# Residue replacements in a nanobody modelled against an anti-anti-sigma factor

The target is an anti-anti-sigma factor from the Bacteroidota/Chlorobiota group.

Target sequence: MEFKTENIELNGQTFTSVILDDESPGLSKLSELKQIILEKLETGQKFIAIDLGSVSNMNSSGLGILISCLKSVKEFQGEFVLLNPCDKLRHIFQITKLDSVFNII

Starting nanobody, numbered sequentially along the chain: QVQLVESGGGLVQPGGSLRLSCAASGSISSDIPMGWYRQAPGKQRELVAHILSEDITGYADSVKGRFTISRDNAKNTVYLQMNSLKPEDTAVYYCNELELDPLVDPNYRADEYASWGQGTQVTVSS

Predicted complex (target, then binder):
């Protein structure tokens, strides 16, 4: 499955924003997302954002994949940002302590 | 199918320490969040610690500062180091994948997880 992407500006830096267009993404969709991010990193796109604006639910495996994406971006000396999470998802990040780990806008 | 086996429990005096192990019998991604739970006699099972990655962990208030969860991905094993043990820590300890629905919605009730191992007994007594 292809993901929509766009370039956005965050603090004067161009990020490649990958849009997760799924209200409740499953493991298969999130694994594809990780593969897309790896491909972008290998082509030199080190400033990666994931737009969570359409997401209302995520399970623990989904959080694991987001953490894996962060680790991969950091290995390439890049920056990783999560955009537009709903209140439920922000609460998940808070109670799991991921709000201090992810850069969330 | 991945099987999880808890070990490392035993009888210990108050103030003592134990290290619990949760070994996976098959391949498990290092990215799968895991939790340690405990169930004292006559009480509901409760989450005591969780690990999302090697450096991202959380604890129940009752064990914070005394328990440490960690993960060795090369051994497919999750550990719970329990220090300064108290009689109140007496319980059967279980590991499992972390379930988020009860954490997100305080009114949400999942009757039970699909499966649990046999657990490992921790008894803190004089």
């Amino acid at each position: 499955m292809e993901f929509k992407t766009e370039n956005i500006e965050l603090n004067g830096q161009t990020f490649t924003s990958v849009i997760l267009d799924d209200e409740s993404p499953g493991l298969s969709k999130l694994s594809e997302l990780k593969q897309i991010i790896l491909e972008k990193l290998e082509t030199g796109q080190k400033f990666i954002a994931i737009d969570l604006g359409s997401v209302s639910n995520m399970n623990s495996s989904g959080l694991g994949i987001l953490i894996s994406c962060l680790k991969s971006v950091k290995e390439f000396q890049g920056e990783f940002v999560l955009l537009n999470p709903c209140d439920k998802l922000r609460h998940i990040f808070q109670i799991t302590k991921l709000d201090s780990v992810f850069n969330i806008i | 199918q991945v099987q999880l086996v808890e070990s490392g429990g035993g009888l210990v005096q108050p103030g003592g320490s134990l290290r619990l192990s949760c070994a996976a019998s098959g391949s498990i991604s290092s990215d799968i969040p895991m939790g340690w739970y405990r169930q004292a006699p006559g009480k509901q099972r409760e989450l005591v610690a969780h690990i999302l990655s090697e450096d991202i962990t959380g604890y129940a208030d009752s064990v914070k500062g005394r328990f440490t969860i960690s993960r060795d991905n090369a051994k497919n094993t999750v550990y719970l180091q329990m220090n300064s043990l108290k009689p109140e820590d007496t319980a059967v300890y279980y590991c499992n994948e972390l379930e988020l629905d009860p954490l997100v919605d305080p009114n949400y009730r999942a009757d039970e997880y699909a499966s649990w191992g046999q657990g490992t007994q921790v008894t803190v007594s004089s």

Every structure here is a computed model, and every verdict on binding is a prediction drawn from it, not a measurement.

## Round 1: Isoleucine 32 to threonine

Replacing isoleucine 32 with threonine in CDR1 leaves the ranking about where it was. Neither the starting nanobody nor this more polar variant docks convincingly, so there are no reliable contacts to compare. The starting design remains the parent, the best design so far.

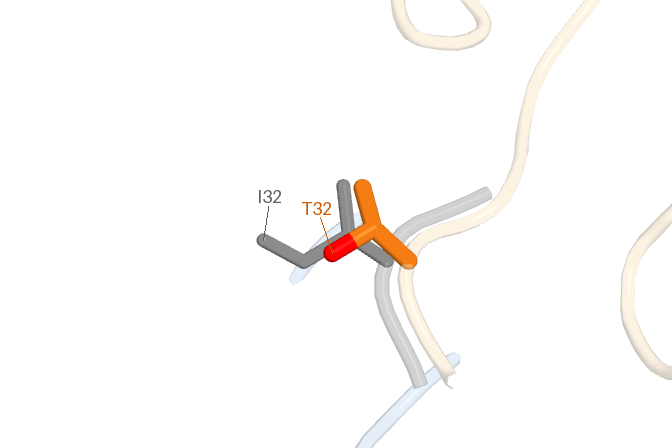
Isoleucine 32 to threonine, with the old side chain gray and the new one orange; target residues, blue in other close-ups, are too distant to be drawn. In every panel, a dashed line is a polar contact in that particular model; the discussion ignores those that don't recur across predictions.

## Round 2: Proline 33 to arginine

Changing proline 33 to arginine, also in CDR1, gives a design that ranks lower than the parent. A compact ring becomes a long, charged side chain, but with the binding mode unsettled, no contact accounts for the drop.

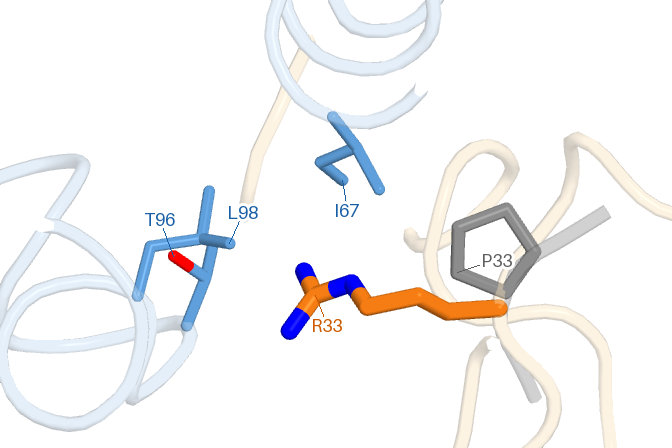
Proline 33 to arginine near target Ile67, Thr96 and Leu98, with the old binder superposed on the new pose.

## Round 3: Serine 53 to valine

In CDR2, serine 53 to valine is computed to be unfavorable. A small hydroxyl-bearing residue gives way to a branched hydrocarbon, and the nanobody still has no dependable placement from which to read a cause.

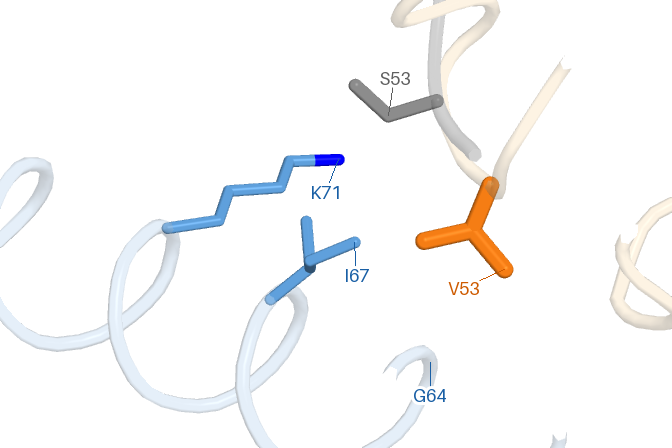
Serine 53 to valine, with target Gly64, Ile67 and Lys71.

## Round 4: Alanine 114 to tyrosine

Alanine 114 to tyrosine in CDR3 comes out roughly level with the parent. The docking is still uncertain with the aromatic ring added, and the replacement is not kept.

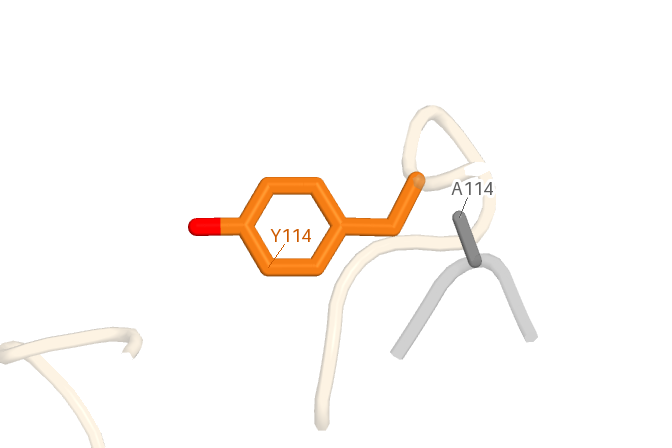
Alanine 114 to tyrosine, with no target residue near enough to draw.

## Round 5: Leucine 52 to lysine, glutamate 99 to glutamine, proline 102 to alanine

Leucine 52 to lysine in CDR2, combined with glutamate 99 to glutamine and proline 102 to alanine in CDR3, underperforms in silico. The set makes the loops more positive and removes a backbone restraint. No trustworthy complex emerges, and the individual effects cannot be separated.

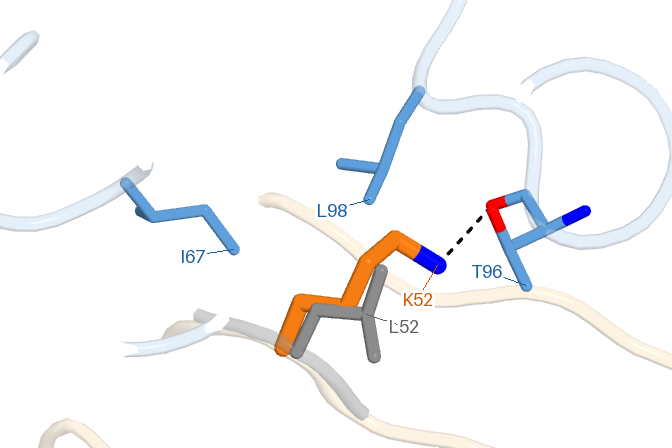
Leucine 52 to lysine, with target Ile67, Thr96 and Leu98.

## Round 6: Leucine 98 to glutamate

Taking the binder's leucine 98 to glutamate is predicted to diminish binding. This puts a charge in place of a hydrophobic CDR3 side chain, though neither model is certain enough to show why that matters. The parent is still the starting design.

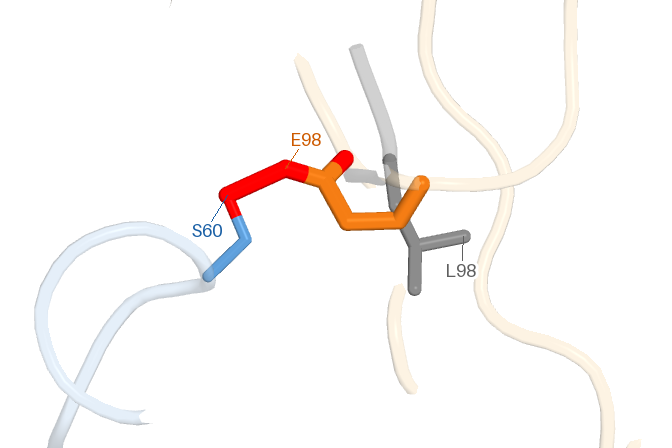
Binder leucine 98 to glutamate, beside target Ser60.

## Round 7: Isoleucine 32 to threonine, proline 102 to alanine, alanine 110 to valine

Together, isoleucine 32 to threonine, proline 102 to alanine and alanine 110 to valine rank far higher, and all three pass into a new parent. The nanobody now takes up a defined position, with its Thr32 just grazing target Ser61. Ala102 and Val110 in CDR3 make no persistent contact with the target.

Those contacts hardly explain so large a gain. The threonine alone was neutral in round 1, and the alanine belonged to a losing set in round 5. The combination may alter the shape of the loops, but no single replacement can take the credit.

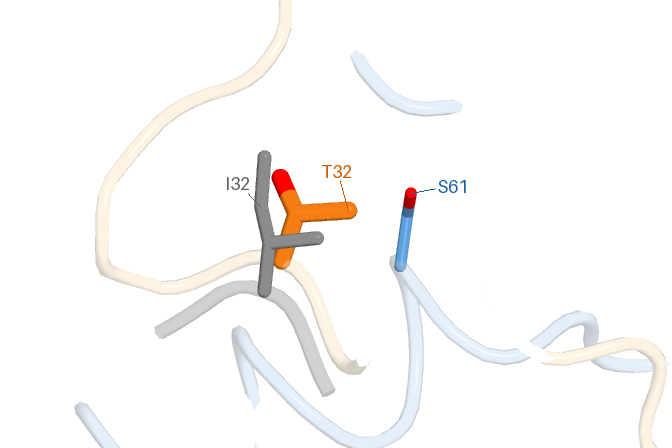
Isoleucine 32 to threonine, beside target Ser61.

## Round 8: Leucine 100 to serine

With leucine 100 changed to serine, the design is far inferior by the score. In the parent, this CDR3 leucine lies against target Asn59, Ser60 and Leu63, where a loop runs into a helix. With serine, the complex as a whole becomes uncertain, suggesting that the leucine is an anchor for which a small polar residue cannot substitute.

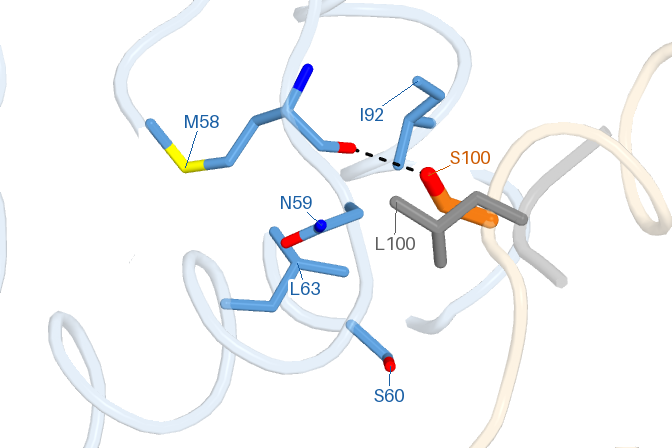
Leucine 100 to serine, with target Met58, Asn59, Ser60, Leu63 and Ile92.

## Round 9: Leucine 52 to isoleucine

Leucine 52 to isoleucine is predicted to boost binding greatly, and the variant becomes the parent. The leucine touched target Ile67, Thr96 and Leu98, whereas the isoleucine keeps only Thr96 and Leu98. Meanwhile binder Asp31 gains contact with target Gly64, Ile67 and Lys71. Some packing is given up: binder Pro33 leaves target Gly64, and binder Leu98 and Leu100 no longer rest on target Ser60.

The two side chains are isomers, so shape is the likely cause. Branching closer to the backbone may let the nanobody settle a little differently, bringing Asp31 against the target helix.

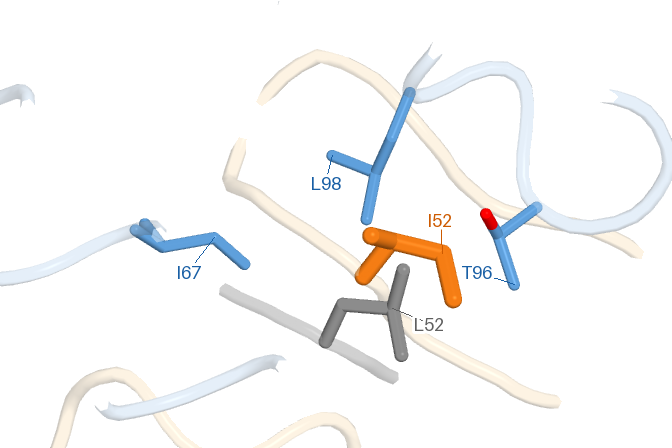
Leucine 52 to isoleucine, with target Ile67, Thr96 and Leu98.

## Round 10: Aspartate 31 to alanine, isoleucine 52 to serine, leucine 103 to valine

The combination of aspartate 31 to alanine, isoleucine 52 to serine and leucine 103 to valine ranks far lower. In the parent, Asp31 lies along target Gly64, Ile67, Ser68 and Lys71, with a hydrogen bond to the serine and a salt bridge to the lysine. Binder Ile52 covers target Thr96 and Leu98, and binder Leu103 meets target Ile95.

Shortening all three leaves no reliable docking. Polar pairing and hydrophobic packing probably both suffer, but their shares of the loss are unknown.

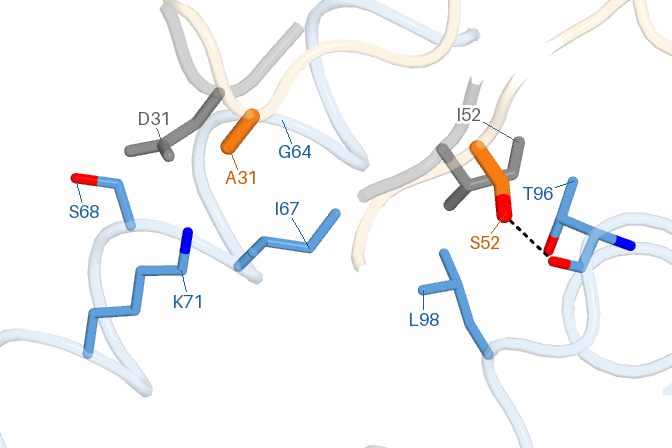
Aspartate 31 to alanine and isoleucine 52 to serine, with target Gly64, Ile67, Ser68, Lys71, Thr96 and Leu98.

## Round 11: Isoleucine 56 to valine

Trimming isoleucine 56 to valine in CDR2 is computed to be strongly unfavorable. Both residues lean on target Lys97, so the contacts do not explain the loss. Isoleucine's extra carbon may fit more closely against the aliphatic part of the lysine, but that is conjecture.

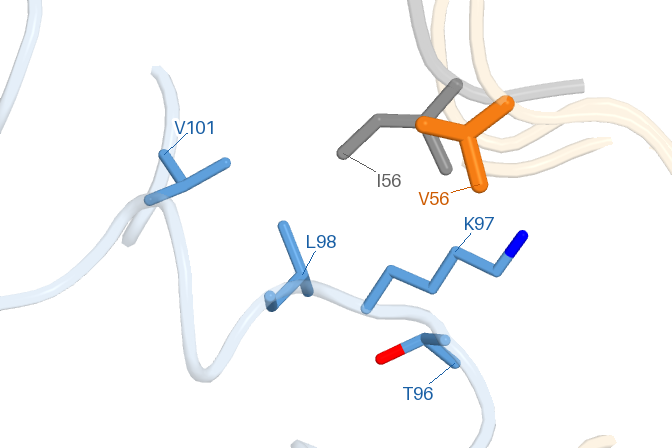
Isoleucine 56 to valine, with target Thr96, Lys97, Leu98 and Val101.

## Round 12: Proline 33 to serine

Proline 33 to serine underperforms badly in silico. The proline sits against target Ser60 and Leu63, while the serine keeps only Ser60, adding a hydrogen bond to its backbone. Binder Asp31 picks up target Ile65 but loses its packing on Ile67, Ser68 and Lys71, and binder Ile52 gains target Leu63 and Ile67.

The new contacts evidently do not compensate. The proline ring may both cover a hydrophobic spot and hold CDR1 in the shape that positions Asp31.

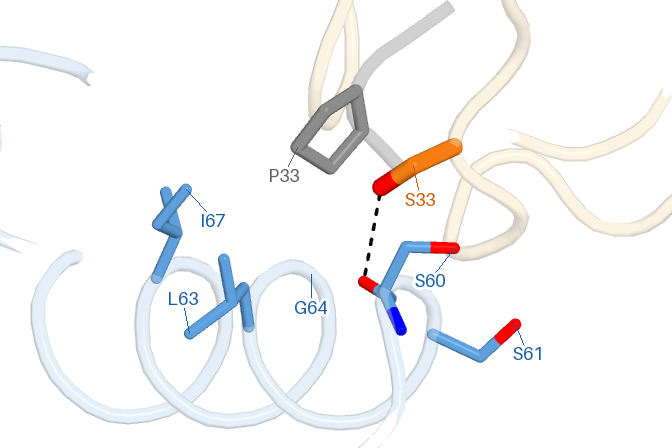
Proline 33 to serine, with target Ser60, Ser61, Leu63, Gly64 and Ile67.

## Round 13: Glutamate 54 to aspartate

Shortening glutamate 54 to aspartate makes no appreciable difference to the ranking, and the parent stands. The CDR2 glutamate only brushes target Lys71, and the aspartate has no stable partner. That marginal contact seems to contribute little, despite the opposite charges.

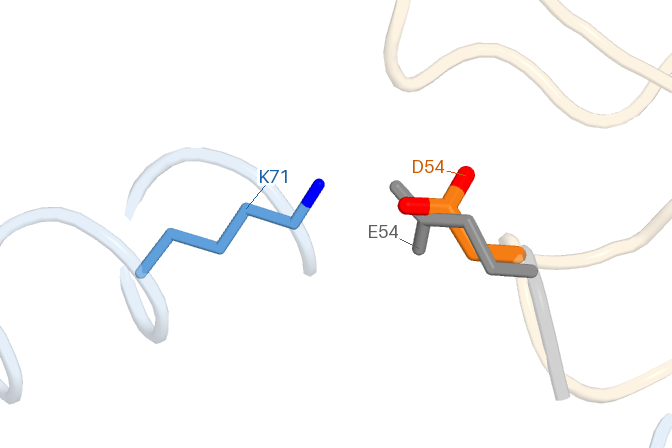
Glutamate 54 to aspartate, near target Lys71.

## Round 14: Isoleucine 52 to valine, leucine 100 to valine, leucine 103 to arginine

Isoleucine 52 to valine, leucine 100 to valine and leucine 103 to arginine are jointly predicted to diminish binding sharply. Val52 still meets target Thr96 and Leu98, and Arg103 still meets target Ile95, but Val100 trades target Asn59 and Leu63 for Ile92. Binder Ile56 also gains target Val101, and binder Val104 gains target His91.

Keeping a neighbor need not mean keeping the fit. The valines may fill their sites less well, and the arginine brings a charge to a hydrophobic surface; any of these could be responsible.

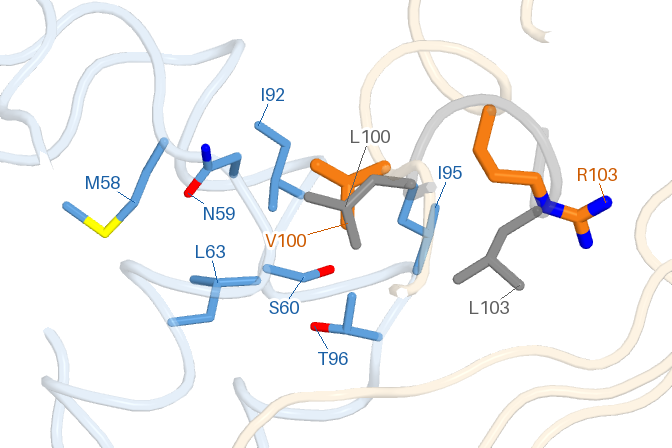
Leucine 100 to valine and leucine 103 to arginine, with target residues including Asn59, Leu63, Ile92 and Ile95.

## Round 15: Serine 27 to leucine

Changing the binder's serine 27 to leucine yields a design that outperforms the parent in silico and takes its place. The serine made glancing contact with target Leu27, and the new leucine has no lasting target contact at all. Its neighbor Ile28, however, now nestles against target Leu27, Ser61 and Ile65. The benefit therefore looks indirect, perhaps coming from a CDR1 conformation that presents Ile28 better.

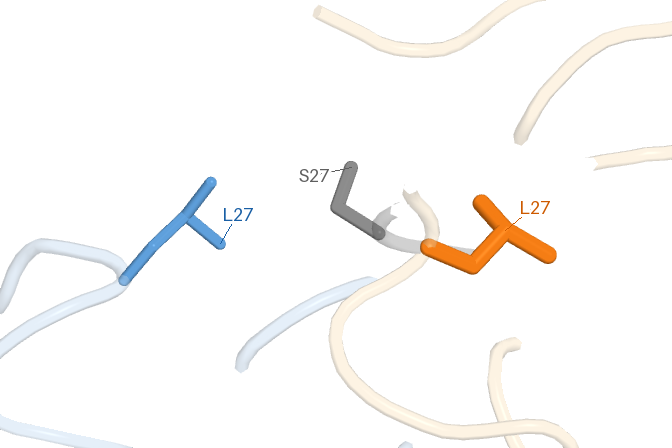
Binder serine 27 to leucine, near the target's own Leu27.

## Round 16: Proline 33 to glutamate

Proline 33 to glutamate ranks far below the parent. Where the proline rested on target Ser60 and Leu63, the glutamate only skims target Ile67. The nanobody shifts, and its Ile28 comes away from target Leu27, Ser61 and Ile65. Arginine and serine also lost ground at this position, which is consistent with a need for a compact, rigid, nonpolar residue.

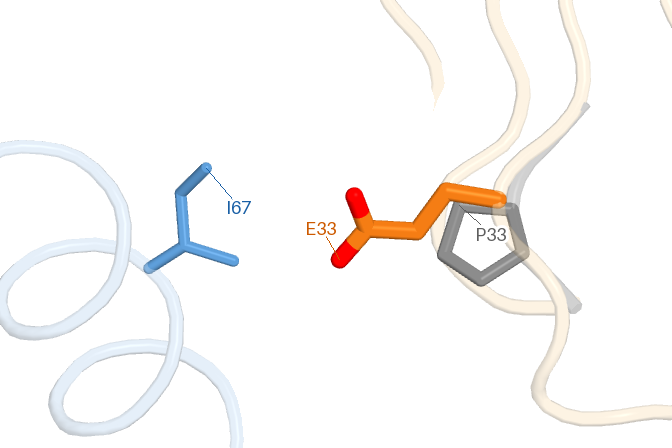
Proline 33 to glutamate near target Ile67, with the old binder superposed on the new pose.

## Round 17: Isoleucine 28 to asparagine

Replacing isoleucine 28 with asparagine is computed to be highly unfavorable, and the parent is retained. The isoleucine fits among target Leu27, Leu30, Ser31, Ser61 and Ile65. The asparagine holds on to none of them, and binder Asp31 also loses its packing on target Ser68. Although similar in size, a polar amide is probably a poor match for this largely hydrophobic patch.

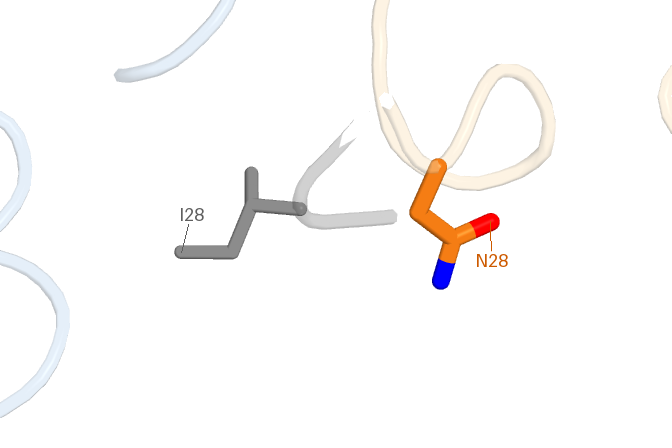
Isoleucine 28 to asparagine, with the old binder superposed on the new pose and no target residue near enough to draw.

## The resulting design

The best design is the parent established in round 15, which ranks far higher than the start and has a confidently modelled interface. It carries serine 27 to leucine, isoleucine 32 to threonine, leucine 52 to isoleucine, proline 102 to alanine and alanine 110 to valine.

Final sequence: QVQLVESGGGLVQPGGSLRLSCAASGLISSDTPMGWYRQAPGKQRELVAHIISEDITGYADSVKGRFTISRDNAKNTVYLQMNSLKPEDTAVYYCNELELDALVDPNYRVDEYASWGQGTQVTVSS

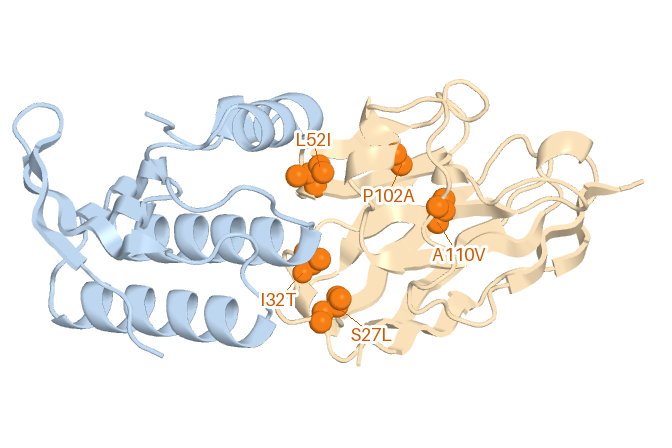
The whole final complex, with the target pale blue, the binder pale orange and the side chains that differ from the start as orange spheres.

## What this target wants from a binder

The predictions favor closely fitted aliphatic side chains with a few polar contacts among them. In CDR1, that means a hydrophobic Ile28 for the patch around target Leu27, Leu30 and Ile65, and a rigid Pro33 against target Ser60 and Leu63, with binder Thr32 also resting on Ser60. An acidic residue at binder position 31 appears to suit target Lys71, although Asp31 was never replaced alone.

In CDR2, the models prefer isoleucine at 52, against target Thr96 and Leu98, and at 56, against target Lys97. In CDR3, they favor leucine at 100, which in the final complex reaches target Asn59, Leu63 and Ile92. Binder Leu103 and Val104 cover target Ile95, and Val104 also meets His91. Hydrogen bonds join binder Glu97 to target Ser61 and the backbone of binder Leu98 to target Ser60, though their worth was not tested.

The predictions argue against shrinking the hydrophobic anchors, making them polar or charged, or trading Pro33 for a flexible polar residue; even one carbon lost at position 56 is costly. They also favor keeping binder Leu27 and the combination of Thr32, Ala102 and Val110, which touch the target little or not at all and may help by positioning the residues that do.